The target is a globin domain-containing protein from Oppiella nova.

Target sequence: MSKMSGDELAVLRRTWDIYISDMDTNGSDALIRLLDENPTYRAWFPKIVGKLRDNPEVKRSSEVDFLFISGLINNYIENEKSEARKHLAKWSGCHHTSKVTSEMLGKFRDIILDELKIKLGPEIMNEPTSNTWAKFFQNIMASIYH

Starting minibinder sequence: MSERLRRLLESASPDDLKVYGYIFASAVFNSDSPSISERARELAEDILEALKERFGDEEAEELLRALRRYRRQ

Folding the sequences together gives this model.
Amino acid sequence: MSKMSGDELAVLRRTWDIYISDMDTNGSDALIRLLDENPTYRAWFPKIVGKLRDNPEVKRSSEVDFLFISGLINNYIENEKSEARKHLAKWSGCHHTSKVTSEMLGKFRDIILDELKIKLGPEIMNEPTSNTWAKFFQNIMASIYH
Amino acid sequence: MSERLRRLLESASPDDLKVYGYIFASAVFNSDSPSISERARELAEDILEALKERFGDEEAEELLRALRRYRRQ
Repeated sequence: MSKMSGDELAVLRRTWDIYISDMDTNGSDALIRLLDENPTYRAWFPKIVGKLRDNPEVKRSSEVDFLFISGLINNYIENEKSEARKHLAKWSGCHHTSKVTSEMLGKFRDIILDELKIKLGPEIMNEPTSNTWAKFFQNIMASIYH
Repeated sequence: MSERLRRLLESASPDDLKVYGYIFASAVFNSDSPSISERARELAEDILEALKERFGDEEAEELLRALRRYRRQ
């Protein structure tokens, strides 16, 4: 797991805070894109029926995923003095063993990285910032899956 | 409620529920938006209630303590 500098962590927090400020729209956009690009993943979202755009079930599902990412970011930045760190260390040893689940998480990560670039623009999501986000997700995925 | 959250609440082990509860509680600190922080708190409280309902108050006590700590911040 590659260490991240204080400046890198500040960039993560700042860019995520901008992106999640419109979580209902940005979360829905990311999940809709996942399902449009990977139609077989619809089986994992049985309550999402009908049109995806402006669907309350898409909004609800993406909300859970985005708030989970917020928690991971905060834990990674604020880290170690809390009981939460002990539990996250245990959780990082647990595996999601399904190949489909691992593949889907990777595709969702790639979509979020691209959506960050689209929504925040190239001045904010420049090459160093994009590399910082890729590093963060690589570190998180290594903690979850090894 | 998403399908993945529903499955977690209904069938996950107490250790898995605690991990997710701690992660959602951590999300409270990662937002300048009170509404986003409150939505994260609601998810953590859903986890807490599932722990209480399925495994009793003693099993949920560790997460409850963590939620109280985050409230003071």

All structures and effects on binding described here come from calculation, not experiment.

## Design 1

R4E + L5Q + R39K is predicted to impair binding, so the starting design remains the parent. Binder R4 loses its salt bridge to target D65 and its packing on F45, leaving two carboxylates close together. K39 keeps the bridge to target E63 but lets go of D24 and M23, while Q5, like the leucine, only grazes target V64. The lost charge pairs are the likely cost.

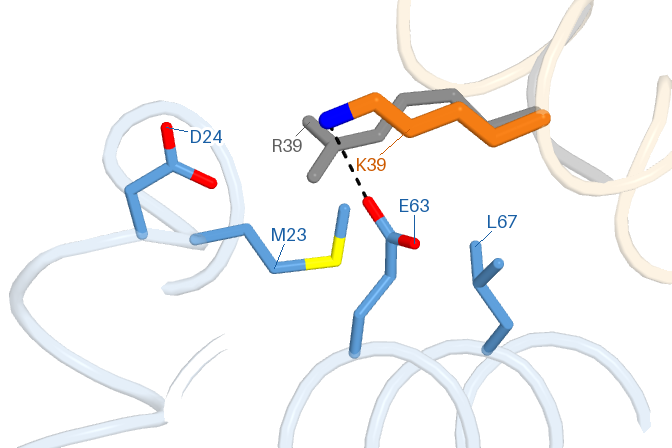
R39K, with the old side chain in gray, the new one in orange, and target M23, D24, E63 and L67 in blue. In every panel, a dashed line is a polar contact in that particular model; the discussion ignores those that don't recur across predictions.

## Design 2

R4Q + F24E is strongly disfavored by the calculation, which finds no reliable binding mode. In the parent, F24 rests on target L67 and F68, and a carboxylate would be expensive to desolvate there. Glutamine also removes the charge that paired with target D65, so either change could contribute.

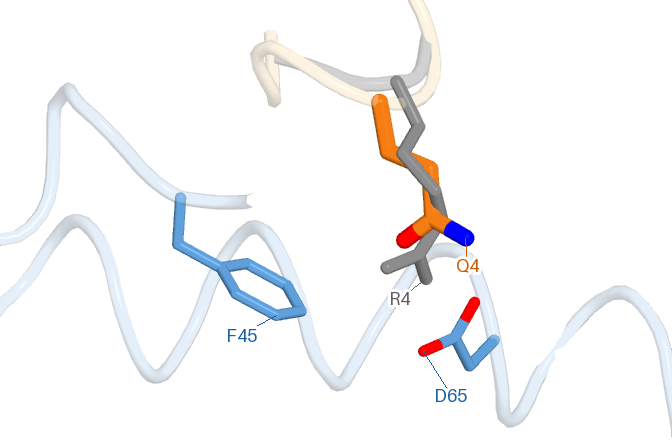
R4Q beside target F45 and D65.

## Design 3

With A27S + I36L + E62K, predicted binding is much weaker and the binder cannot be placed with confidence. The parent's A27 sits against target S70, its I36 against target I20 and M23, and its E62 hydrogen-bonds to target H87. Three separate contacts are altered at once, and their effects cannot be separated.

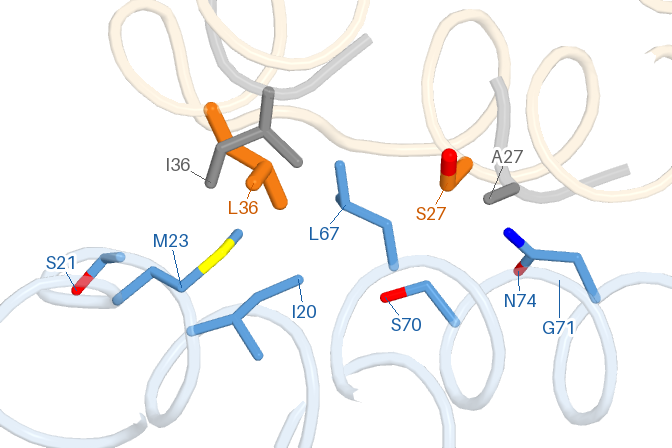
A27S and I36L, with target residues including I20, M23 and S70.

## Design 4

E3V + E62R is predicted to diminish binding sharply, again leaving no trustworthy pose. The parent's E3 touches target P46. Its E62 lies near target E83, so a positive charge might look attractive, yet both designs carrying one fare badly. The glutamate's hydrogen bond to target H87 may matter more than the repulsion, though neither design isolates it.

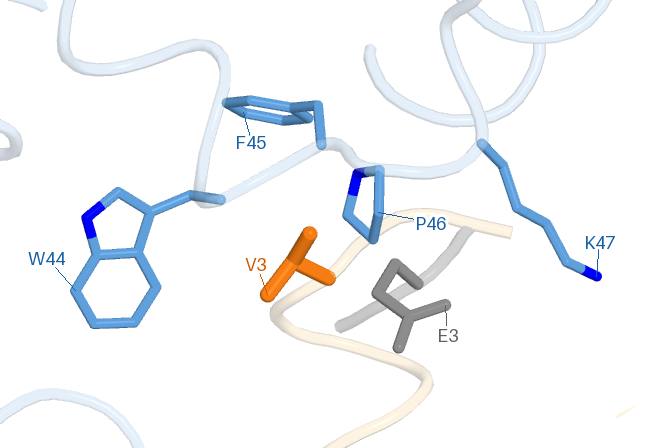
E3V beside target W44, F45, P46 and K47.

## Design 5

With D15E + F24Y the modelled interface improves, and this becomes the parent. Y24 keeps the ring against target L67 and F68 and adds a hydrogen bond to the backbone of V64. E15, a methylene longer than the unengaged aspartate, forms a salt bridge with target K90, which binder V19 now touches too. Either change could account for the gain.

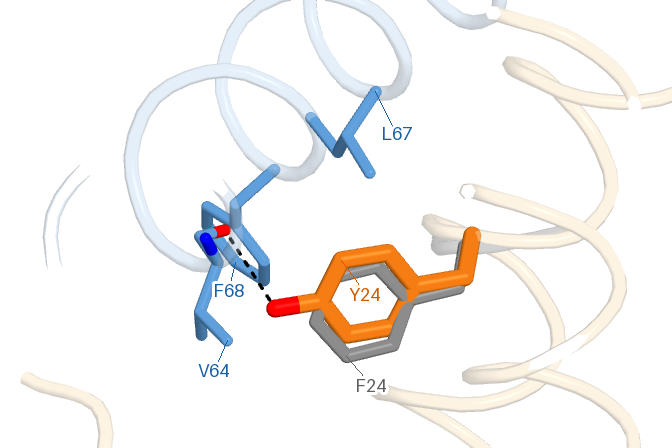
F24Y with target V64, L67 and F68.

## Design 6

R4Y + Y22H + A40F is heavily disfavored by the calculation, with no dependable complex to inspect. In the parent's model, R4 only brushes target W44, Y22 lies on target H87, and A40 meets target L67. A phenyl ring may not fit where a methyl already makes contact, but that is a guess among three changes.

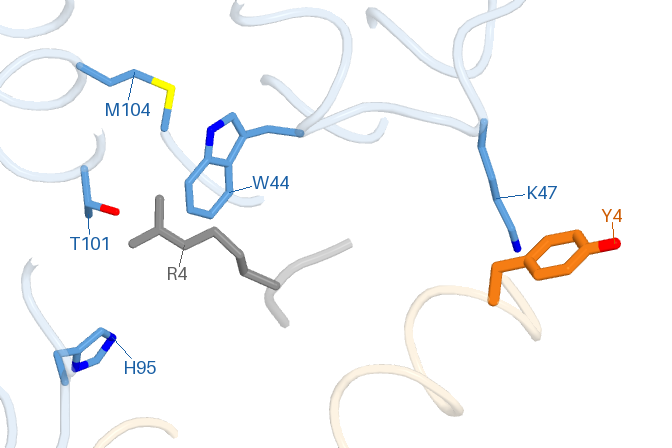
R4Y laid onto the parent's pose, with target residues including W44, K47 and H95.

## Design 7

D32R is predicted to boost binding and is carried forward. The aspartate in this binder loop sat close to target D17, and arginine turns that repulsion into a salt bridge. As this is a single change, the credit is clear. The new pair apparently outweighs both the proximity of target R13 and the loss of the bridge from binder E15 to target K90.

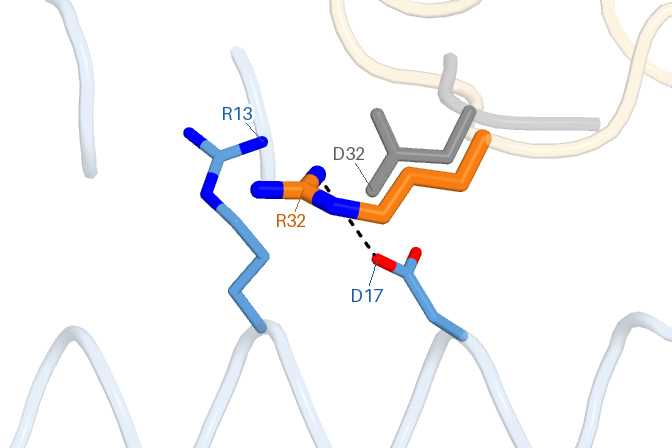
D32R with target R13 and D17.

## Design 8

Predicted binding is weaker for S2N + I36V + R39S. N2 retains the contacts with target S61 and V64, and V36 touches target I20 as well as M23. S39 can hydrogen-bond to target E63, but gives up the arginine's salt bridges to D24 and E63 and its packing on M23. Leaving that acidic pair without a countercharge seems the most probable cause.

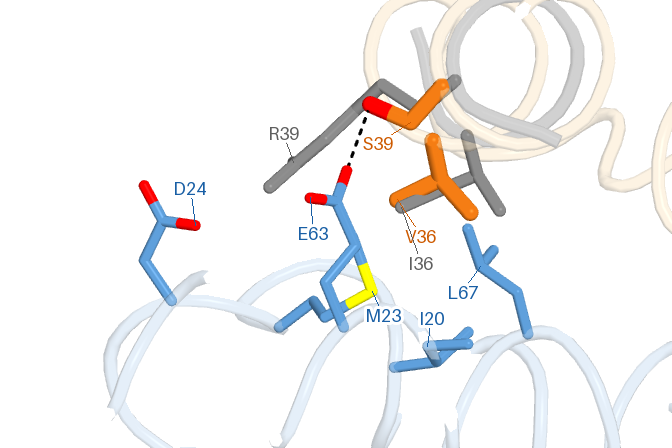
R39S and I36V, with target I20, M23, D24, E63 and L67.

## Design 9

With D16L + Y24V, the modelled interface deteriorates. L16 finds target W91 and C94, where the aspartate had no lasting partner. V24, however, loses the packing on target L67 and F68 and the hydrogen bond to V64. The new hydrophobic contact seems not to repay the loss of the ring.

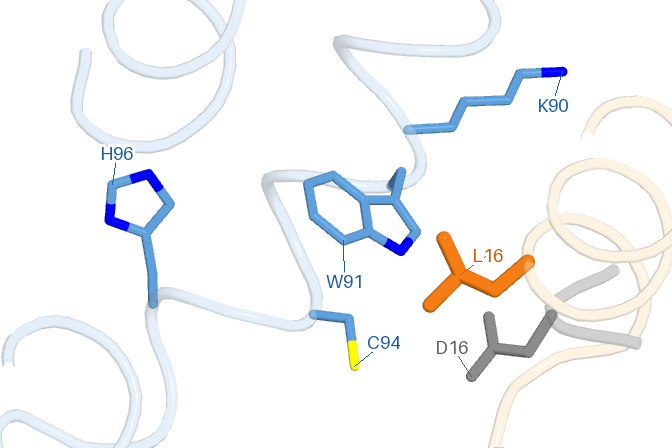
D16L near target K90, W91, C94 and H96.

## Design 10

S2N + R4Y + Y22I leaves predicted binding essentially unchanged, and the parent is kept. N2 moves from target S61 and V64 to F45 and a hydrogen bond with D65. Y4 trades the salt bridge to target D65 for packing and a hydrogen bond with H95, while binder E3 and R7 pick up target W44. I22 makes only glancing contact. The new contacts around the first helix may simply offset those lost.

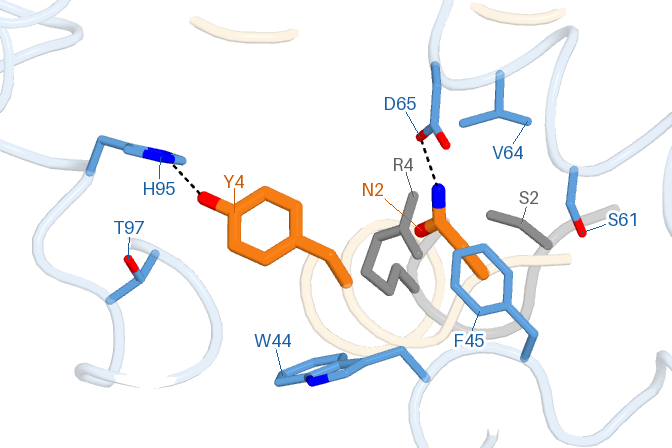
S2N and R4Y, with target residues including F45, D65 and H95.

## Design 11

R32E + R39K is disfavored by the calculation. E32 puts a negative charge back beside target D17, in place of the salt bridge. K39 reaches both target D24 and E63 this time, although neither it nor binder I36 keeps hold of target M23. The charge reversal at 32 fits the lesson of design 7, and the lost packing may add to the cost.

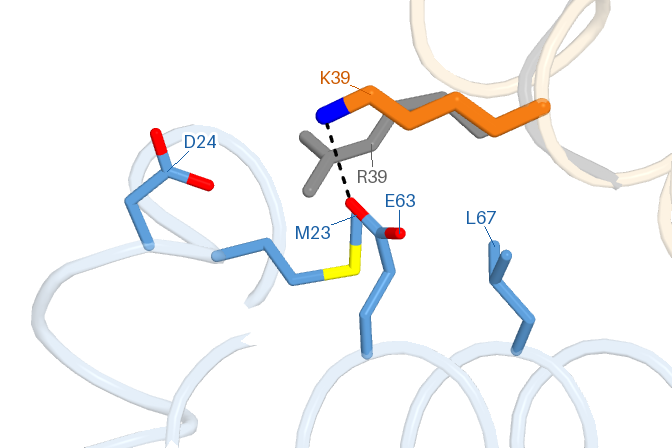
R39K with target M23, D24, E63 and L67.

## Design 12

I23Y + Y24M + I36M is predicted to impair binding severely, and no convincing pose emerges. The parent's I23 fits against target F68, G71 and L72, where tyrosine may be too bulky. Methionine at 24 removes both ring and hydroxyl, and the change at 36 alters a contact with target M23. No single culprit can be named.

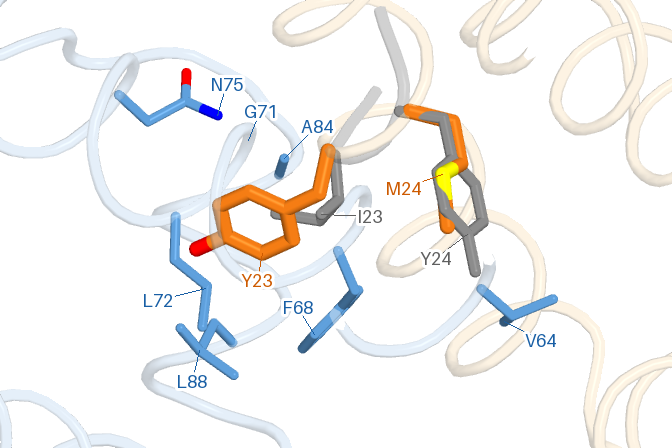
I23Y and Y24M, with target residues including V64, F68, G71 and L72.

## Design 13

R7M makes no appreciable difference to predicted binding and is not kept. Neither side chain engages the target consistently, which fits the neutral result. Elsewhere, binder N30 slips off target N74 and binder R32 is no longer close to target R13.

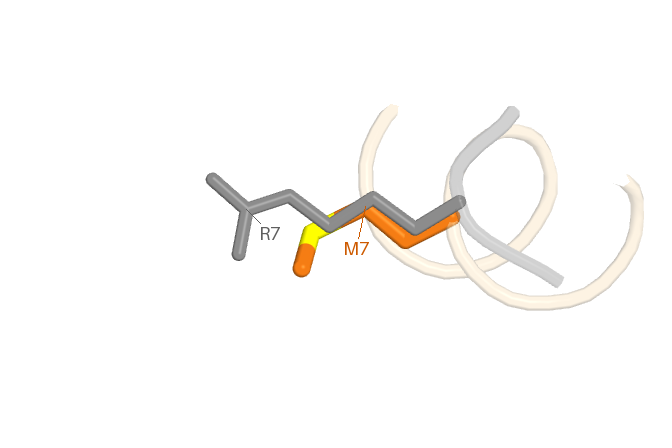
R7M, with no target residue near enough to be drawn.

## Design 14

E15D + Y20F + Y24F is predicted to diminish binding. D15 touches target K90, and F20 keeps target F68 while adding W91. F24 still covers target L67 and F68 but cannot hydrogen-bond to V64, and binder S2 loses target S61. Together with design 5, this suggests that the Y24 hydroxyl is useful, although position 15 changes alongside it both times.

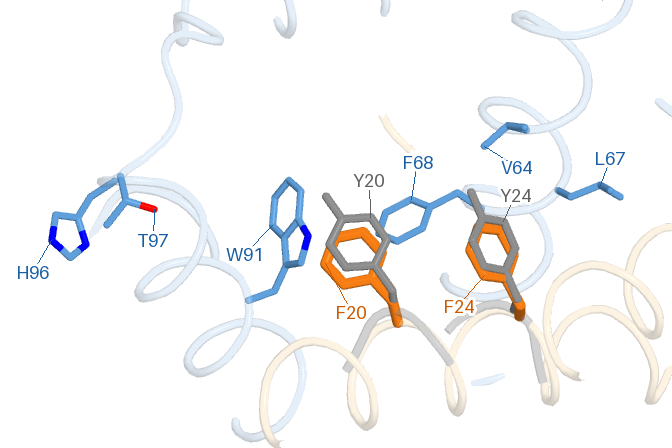
Y20F and Y24F, with target residues including V64, L67, F68 and W91.

## Design 15

Predicted binding is weaker with Y20E alone. The glutamate still touches target F68, as the tyrosine did, but the binder shifts and its Y24 loses the hydrogen bond to target V64. A ring at 20 probably suits this aromatic surface better than a charge does, and may help hold the helix in place.

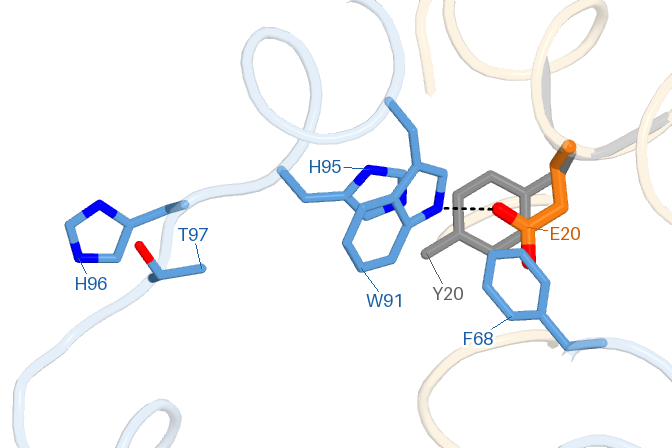
Y20E near target F68, W91, H95, H96 and T97.

## Design 16

L5F + Y22L + I36V is favored by the calculation and becomes the parent. F5 offers a larger surface to target V64, V36 moves from target M23 to I20, and position 22 still has no stable contact. In the binder's loop, F29 gains packing on target R13 and a backbone hydrogen bond to N74, which binder N30 releases. Binder R32 meets target I18 and is no longer close to R13. Better seating of the loop may explain the gain, but no one change can be credited.

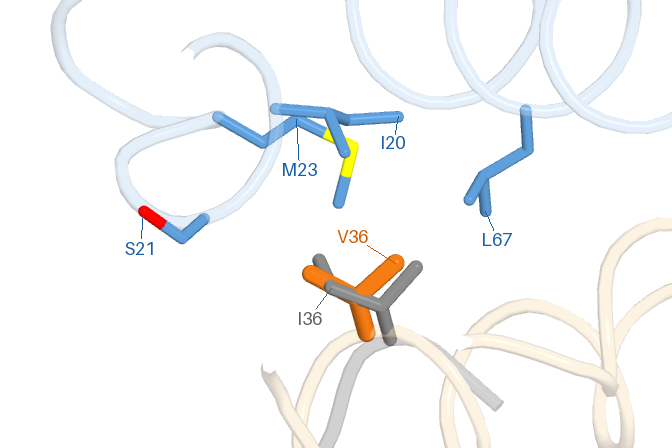
I36V with target I20, S21, M23 and L67.

## Design 17

With R4Y + R7M + L51M the modelled interface deteriorates, so the parent stands. Y4 exchanges the salt bridge to target D65 for packing on H96, while positions 7 and 51 remain without steady partners. Unlike in design 10, there is no binder N2 to take over the contact with target D65, which may explain the difference.

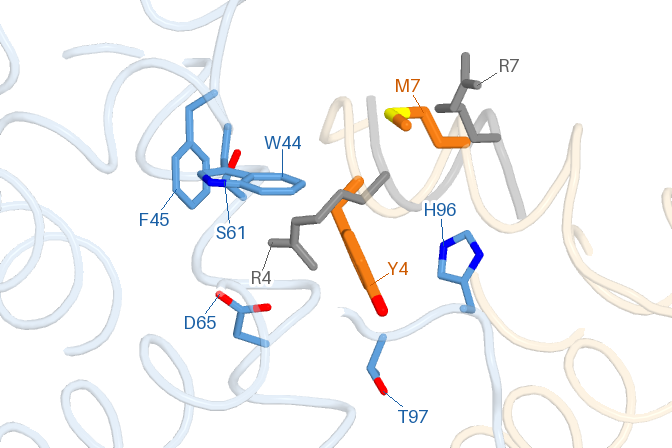
R4Y and R7M, with target residues including D65 and H96.

## The final design

Design 16 is the best overall. It carries L5F + D15E + Y22L + F24Y + D32R + I36V, its interface is modelled with confidence, and its predicted binding is far stronger than that of the starting design.

Final sequence: MSERFRRLLESASPEDLKVYGLIYASAVFNSRSPSVSERARELAEDILEALKERFGDEEAEELLRALRRYRRQ

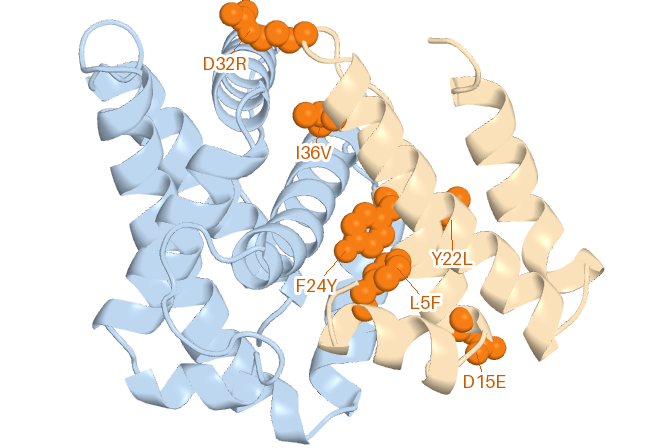
The final complex, with the target in pale blue, the binder in pale orange, and side chains that differ from the start as orange spheres.

## What this target wants

The predictions favor a largely hydrophobic helix face against target L67, F68, S70, G71 and L72. On the binder, that means an aromatic ring at 20, isoleucine at 23, small residues at 26 and 27, and tyrosine at 24, whose hydroxyl can reach the backbone of target V64. Nonpolar binder residues F5, A40 and L43 extend the patch over target V64 and L67, and binder V36 covers target I20.

Around this core, the predictions favor arginines facing the target's acids: binder R4 at target D65, binder R39 at target D24 and E63, and binder R32 at target D17. Only the last is tested in isolation, and in the final model it packs along target D17, I18 and S21 while binder S31 hydrogen-bonds to that aspartate. Binder position 7 appears tolerant.

The calculations argue against acidic residues at binder positions 20 and 32. With less certainty, because the changes come in combination, they also disfavor acid at 4, loss of the ring at 24, shorter side chains at 39, bulky rings at 23 or 40, and positive charge at 62.